# Tuning a minibinder against ribosomal protein eS6

The target, small ribosomal subunit protein eS6 from Natrialbaceae (possibly one domain of it): MASFTVVVGDPDSGSSYQLEAEDQDANRFIGKSIGEEVDGGAVGLDGYTLEITGGSDDAGRPLNPNVPGANLTEVLMEGRQTGYKPSRDGERRRVTVRGSEVSDAVAQINASIVDRGSADVDELLGEGEDDE

The starting binder, 93 residues long: GEEKIFELLKLIKDEAMKDPKLKEVFEKYYEEYGIDIMEIFYMQNKKELEKLLEKHSVEELVENYKKNPKKGVFRMMFLFLEFLYKILKKKNQ

This is the structural model for those sequences.
């Protein structure tokens, strides 16, 4: 049985939300890759559509959008340091990444809202899921 | 562009580094992979960061964080770092 933490970003407001998808709802992500859409109902955002933008597996290895499938591979990446003292400039390193396809090895999914429903996000999430 | 994205990422990293737990994540990740974890965050969130900066300035996003630290792009990164911290602590157990 799959379970994901789904971090949803809202580009319109600049907000983000930590949501959960379990069991049947998590299965709606399985087999989809970075760049594909998922019904927002899987995380309680009825009427919304989300796009998978990234993720991490249960060991912290990132999903790479350029690697097909769900398996681990090594890629060469050139290190760039943001405000940190580099040990070696321009050196490439072999980094283990996971393919772009969501599987039960994934623990956290990043997604972005691409189509909005009629209810506000905060209303759907912050005040419960009842619409009465 | 890309220059503004990395300006934002630097500000997020600077804020995260104030927390000793999150600082440890940056250090261990770099030791293991030789890559700044912000590069991974960028790779995973490039499209969203681009959309945000089309609609919001870097200054606005920083101001939003100061007003609402539990939301926004800073929270996205902090949630990712907190997830990795939990993995790190499990390995040390």
């Amino acid at each position: 049985m799959a379970s994901f933490t789904v971090v949803v970003g809202d580009p319109d407001s600049g907000s983000s939300y930590q949501l959960e998808a379990e069991d049947q709802d998590a299965n709606r992500f399985i087999g989809k890759s970075i760049g594909e859409e998922v019904d927002g109902g899987a995380v309680g955002l009825d009427g919304y559509t989300l796009e998978i933008t990234g993720g991490s597996d249960d060991a912290g290895r990132p999903l790479n959008p350029n690697v097909p499938g769900a398996n681990l591979t090594e890629v060469l990446m050139e290190g760039r340091q943001t405000g940190y003292k580099p040990s070696r400039d321009g050196e490439r390193r072999r980094v283990t990444v996971r393919g772009s396809e969501v599987s039960d090895a994934v623990a956290q999914i990043n997604a972005s809202i691409v189509d909005r429903g009629s209810a506000d996000v905060d209303e759907l999430l912050g005040e419960g899921e009842d619409d009465e | 562009g890309e220059e503004k994205i990395f300006e934002l990422l630097k500000l997020i990293k600077d804020e995260a580094m104030k927390d000793p737990k999150l600082k440890e994540v940056f250090e261990k990740y770099y030791e293991e992979y030789g890559i700044d974890i912000m590069e991974i965050f960028y790779m995973q969130n490039k499209k969203e960061l681009e959309k945000l900066l089309e609609k919001h300035s870097v200054e606005e996003l920083v101001e939003n964080y100061k007003k609402n630290p539990k939301k926004g792009v800073f929270r996205m990164m902090f949630l990712f770092l907190e997830f990795l911290y939990k993995i790190l602590k499990k390995k040390n157990q």

The site spread across several of the target's strands and the loops between them. It offered nonpolar surface at Pro62, Met77 and Val95, small residues at Ala59 and Gly60, and a loop running through Pro11 and Asp12. Charged target residues, including Glu51 and Arg80, formed salt bridges with the helical binder.

All the structures and binding effects described here were predicted by computation, and none was measured. Each mutant carried one or two swaps and was compared with the baseline, meaning the best design up to that point.

## Around the target's Asp12 and Arg80 loops

With H56N, the binder's engagement with the target was predicted to be preserved. Its His56 had hydrogen-bonded to the backbone of target Asp12, whereas the shorter asparagine only grazed Pro11 and Asp12. Elsewhere, binder Ile35 picked up a contact with target Arg93. The hydrogen bond appeared dispensable, and the starting design remained the baseline.

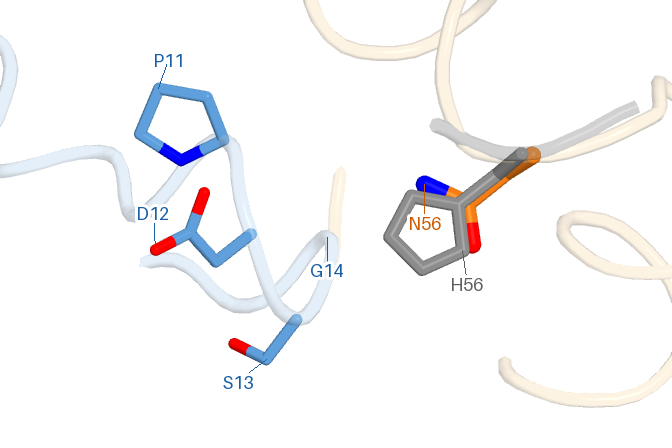
H56N, with the old side chain in gray, the new one in orange, and target Pro11, Asp12, Ser13 and Gly14 in blue. In every panel, a dashed line is a polar contact in that particular model; the discussion ignores those that don't recur across predictions.

E39K had a roughly neutral influence on modelled binding. Reversing the charge removed binder Glu39's salt bridge with target Arg80, and the lysine lay against target Met77 instead. Lysine has a long nonpolar stem, so the new packing may have offset the lost ion pair.

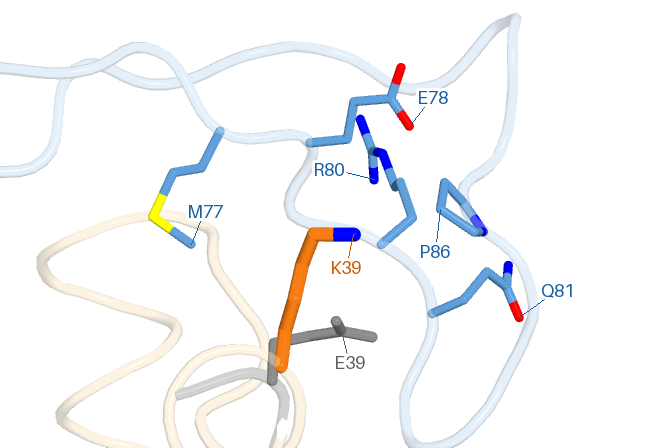
E39K beside target Met77, Glu78, Arg80 and Gln81.

Next came E39Y/L52T. Predicted verdict: neutral. The binder's Tyr39 also traded target Arg80 for Met77. Its Leu52 had rested on target Pro11 and Gly14, which the smaller threonine hardly reached, while binder Lys55 added packing against target Asp12. Neither swap was kept.

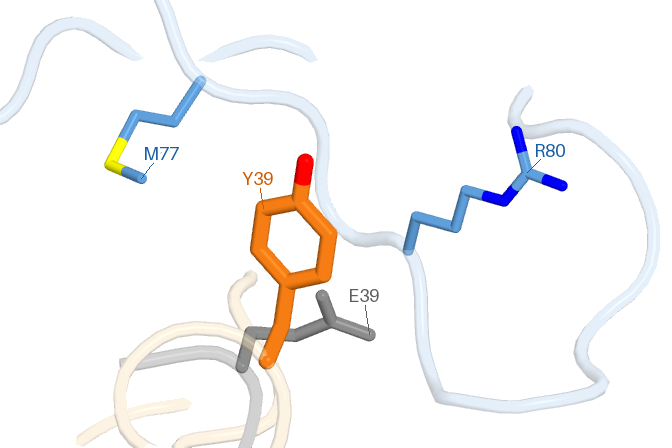
E39Y with target Met77 and Arg80.

When the binder took on E39Y/M76Y, its engagement was expected to suffer. Binder Met76 had sat against target Ser16, but the mutant could not be placed reliably on the target, leaving no new contacts to read. Tyr39 had been tolerated in the previous pair, so suspicion fell on the bulky ring at position 76, although that swap was never tested alone.

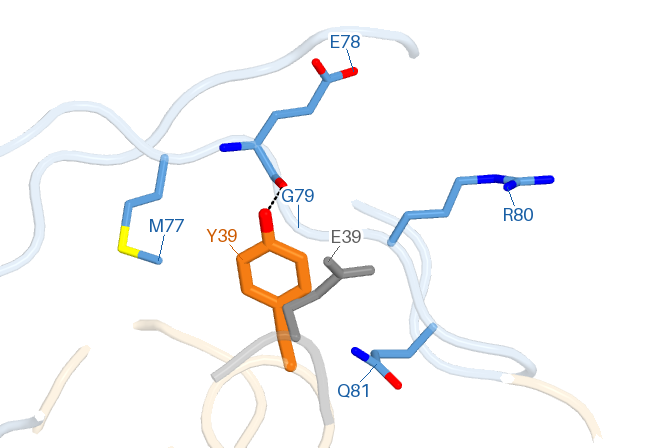
The E39Y swap of E39Y/M76Y, with the target stretch from Met77 to Gln81.

D36E/E39R neither favored nor disfavored binding in the prediction. Binder Asp36 had only brushed target Thr82, and the longer glutamate hydrogen-bonded to target Ser87. Arg39 gave up the bridge to target Arg80, leaning on Met77 and bonding to the backbone of Glu78. Farther off, binder Lys51 paired with target Glu51, and binder Glu48 lost its packing on target Gly9. All that rearrangement left the baseline unchanged.

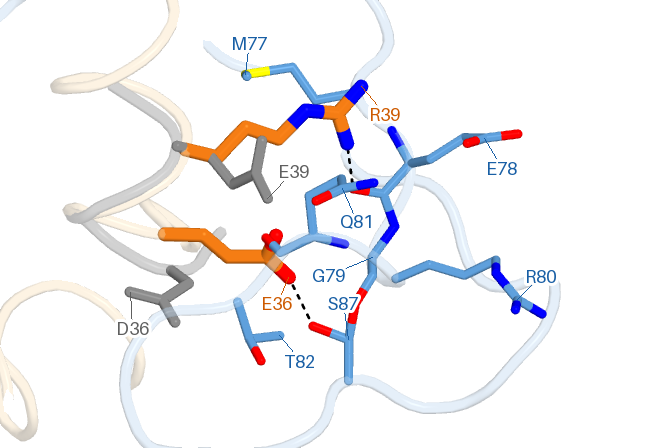
D36E/E39R among target Met77, Glu78, Arg80, Thr82 and Ser87.

For K13R, the computed verdict was a draw. Binder Lys13 had skimmed target Thr82, Gly83 and Tyr84. Arginine formed a hydrogen bond to the backbone of Gly83, and binder Asp36 settled against the same glycine. Polar groups must give up water to bond with each other, which may be why the new bond brought no clear benefit.

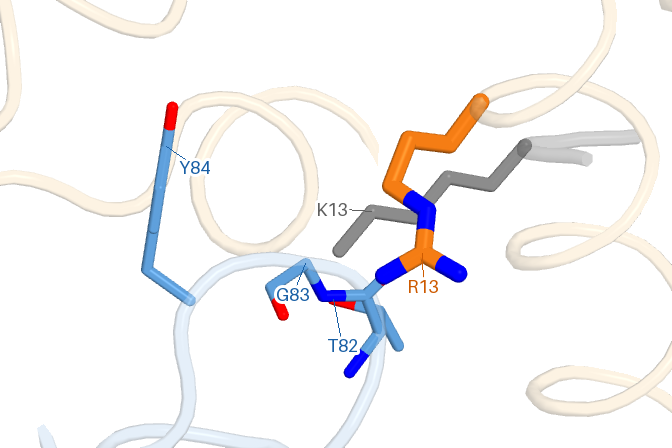
K13R next to target Thr82, Gly83 and Tyr84.

## The Pro62 patch, Arg93 and the outer contacts

Giving the binder I35M was predicted to enhance its engagement. Ile35, in a binder loop, had touched target Met77 and Val95. Methionine kept both and also reached Pro62, suggesting that a longer, unbranched chain suited this nonpolar patch.

Other binder residues gained contacts too: Tyr33 hydrogen-bonded to the backbone of target Ala59 and lay against Arg61, while the backbone of Gln44 bonded to target Thr53. The I35M mutant became the baseline.

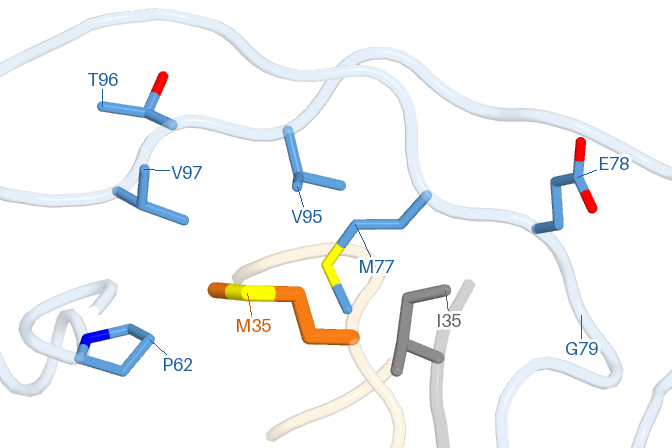
I35M with target residues including Pro62, Met77 and Val95.

Y30T, in the binder's second helix, disfavored predicted binding. Tyr30 had hydrogen-bonded to target Arg93, and threonine made no lasting contact with the target. Both side chains carry a hydroxyl, but tyrosine holds it much farther out on a broad ring. The loss of reach, of bulk or of both could have been responsible, and the swap was dropped.

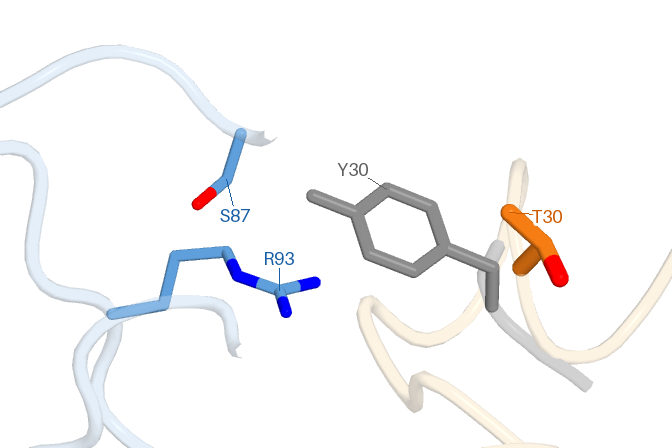
Y30T near target Ser87 and Arg93.

K70R followed. Modelled verdict: little change. Lys70, in a binder loop, had formed a salt bridge with Glu132 at the end of the target chain. Arginine kept the bridge and added packing on the same residue, so either positive side chain seemed to serve.

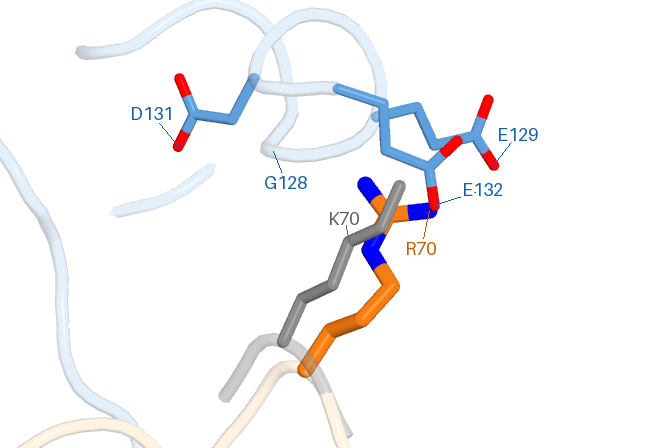
K70R with target Gly128, Glu129, Asp131 and Glu132.

With G34V/G72Y, engagement was predicted to be severely impaired. Both glycines sat in binder loops, Gly34 lightly touching target Arg93 and Val95, and Gly72 hydrogen-bonding through its backbone to target Ser16. No trustworthy bound arrangement emerged for the mutant. Glycine permits tight turns and close approaches that larger residues can obstruct, but the damage could have come from either swap or both.

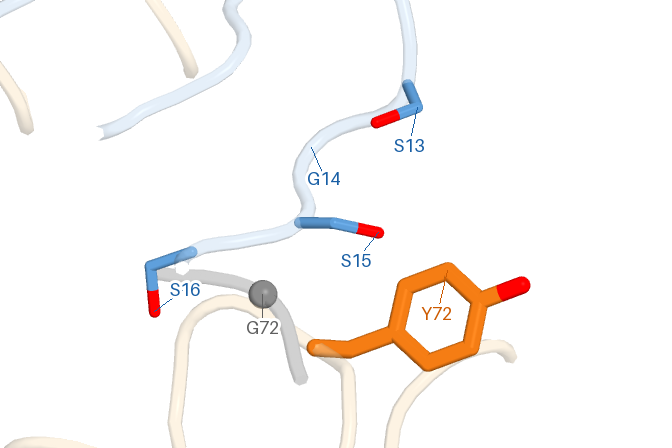
G72Y beside target Ser13, Gly14, Ser15 and Ser16.

## The target's Ala59 loop and Gly9 strand

I87V, in the binder's fifth helix, favored binding in the model. Valine is one carbon smaller than isoleucine, and it rested on target Ala59 just as Ile87 had. The added contact lay elsewhere, a hydrogen bond from binder Arg75 to the backbone of target Ser16, so the local contacts did not explain the gain. I87V joined I35M in the baseline.

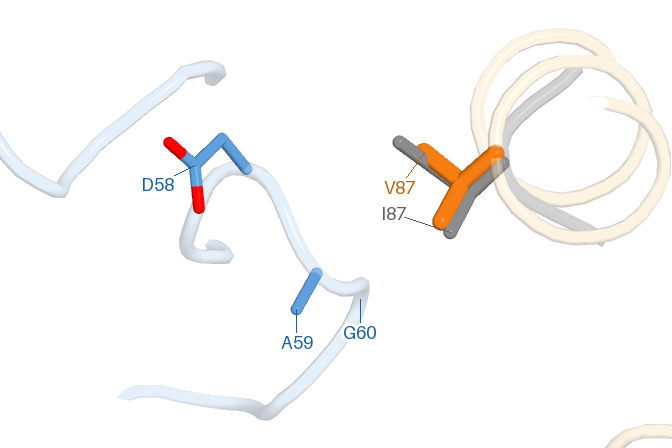
I87V with target Asp58, Ala59 and Gly60.

Then came L84Y. Predicted verdict: a loss. Binder Leu84 had packed against target Gly60, while the tyrosine made only glancing contact with Ala59 and Gly60. Binder Gln44 exchanged its hydrogen bonds to target Thr53 and Ser56 for ones to Leu63 and Asn110, and binder Lys47 lost its salt bridge with target Glu51, although binder Arg75 gained packing on target Ser16. The larger ring may have shifted how the binder sat, and leucine stayed.

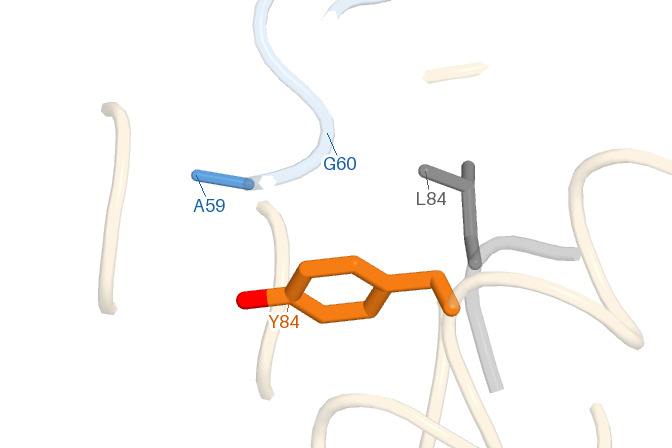
L84Y facing target Ala59 and Gly60.

Once the binder took on Y33F/E48Y, its engagement was expected to be greatly enhanced. Phe33, lacking tyrosine's hydroxyl, lost the hydrogen bond to the backbone of target Ala59 but still lay on Gly60 and Arg61. Binder Glu48 had touched target Gly9 and Pro11 and hydrogen-bonded to Ser112 and the backbone of Asp10. Tyr48 gave up those bonds and packed across the same residues. Meanwhile, binder Lys55 gained packing on target Asp12, and binder Leu52 eased away from target Gly14.

A flat ring plausibly covered this surface better than glutamate, while also removing a negative charge near the target's Asp10 and Asp12. Because the swaps arrived together, neither could be given the credit alone. Both entered the baseline.

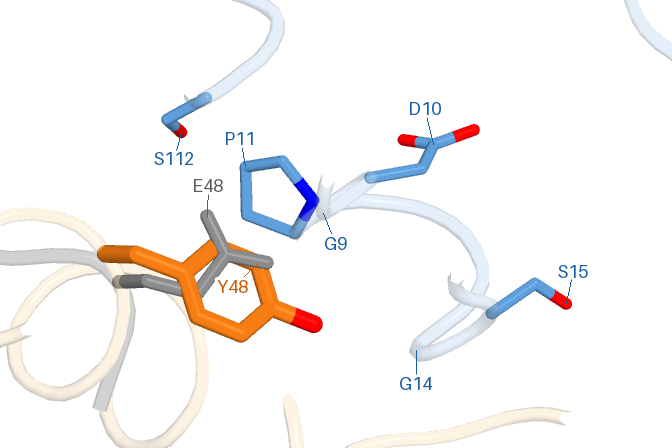
E48Y with target residues including Gly9, Asp10, Pro11 and Ser112.

## Facing target Arg93, Tyr84 and Gly14

Y30H had a neutral influence on computed binding. Histidine lost binder Tyr30's hydrogen bond to target Arg93 and found no stable replacement, while binder Leu84 gained packing on target Gly60. Threonine had lost the same bond on an earlier baseline and fared worse, which hinted that a ring at position 30 mattered more than the bond. Tyr30 was retained.

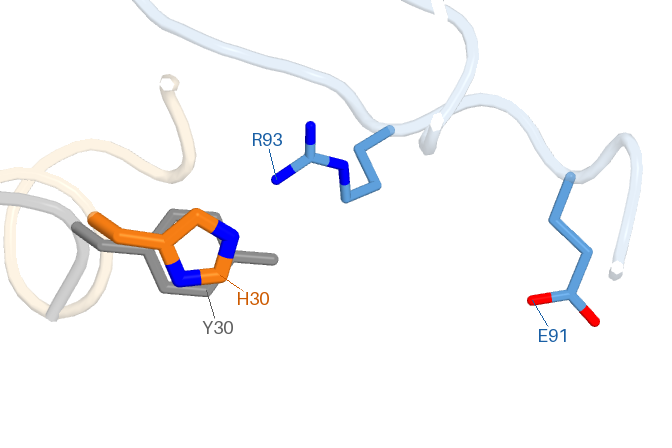
Y30H near target Glu91 and Arg93.

For F6S/V87L, the predicted verdict was a tie. Binder Phe6 had covered target Gly83, Tyr84 and Lys85, whereas serine scarcely met Gly83. Leu87 kept the contact with target Ala59 and extended to Asp58, and binder Glu39 gained packing on target Gln81. The swaps may have cancelled out, or each may have mattered little. The baseline stood.

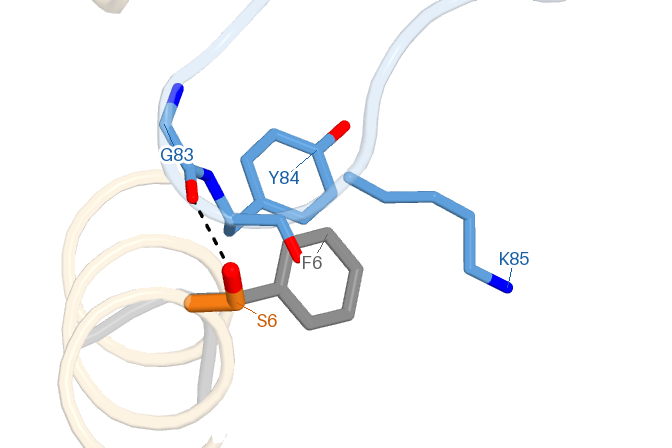
F6S alongside target Gly83, Tyr84 and Lys85.

With L52K, the binder's engagement was predicted to fall sharply. Leu52 had only brushed target Pro11 and Gly14 in this baseline, and lysine packed against Gly14. However, binder Tyr48 left target Ser112 and bonded to the backbone of Gly14, and binder Lys55 lost its salt bridge with target Asp12. Farther away, binder Phe6 lost contact with target Tyr84 as binder Lys13 bonded to the backbone of target Thr82.

Another positive charge beside the binder's Lys51 and Lys55 may have unsettled this part of the interface. That reading fitted the earlier tolerance of uncharged threonine, albeit in a double mutant of the starting design. The swap was discarded.

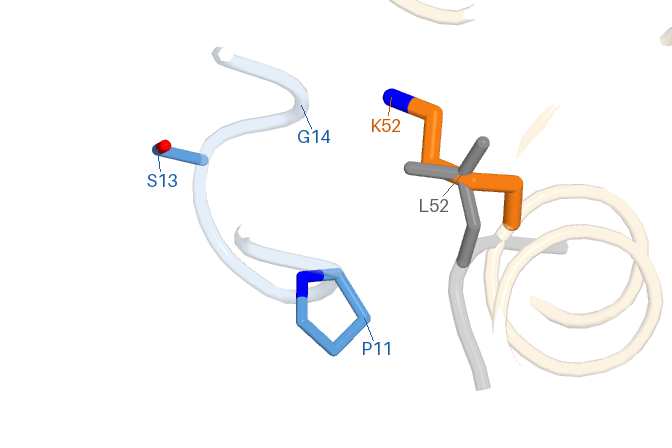
L52K with target Pro11, Ser13 and Gly14.

## The whole interface

The best design carried Y33F/I35M/E48Y/I87V. It was predicted to bind far better than the starting design, with a confidently modelled interface.

Its sequence: GEEKIFELLKLIKDEAMKDPKLKEVFEKYYEEFGMDIMEIFYMQNKKYLEKLLEKHSVEELVENYKKNPKKGVFRMMFLFLEFLYKVLKKKNQ

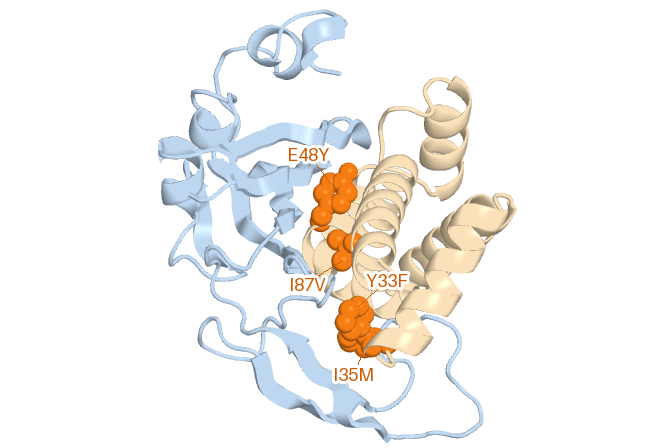
The final complex, with the target in pale blue, the binder in pale orange and the side chains changed by Y33F/I35M/E48Y/I87V as orange spheres.

The predictions favored well-fitted nonpolar side chains on the binder: a flexible methionine at 35 against target Pro62, Met77 and Val95, and a compact valine at 87 against Ala59, though leucine passed there alongside F6S. As a pair, they favored phenylalanine at 33 over target Gly60 and Arg61 and tyrosine at 48 over Gly9 to Pro11 and Ser112. Around these, the binder's Ile40, Met43, Met76, Leu79 and Phe83 supplied more packing, its Gln44 made hydrogen bonds, and its lysines at 47, 51, 55 and 71 met the target's acidic Glu51, Asp12 and Asp122.

Binder position 39 accepted varied chemistry, and extra contacts at 13 and 70 brought no clear predicted gain. The models favored keeping a ring at 30, and avoiding lysine at 52, tyrosine at 84 and probably tyrosine at 76. They also weighed heavily against putting bulky residues in place of both loop glycines, Gly34 and Gly72.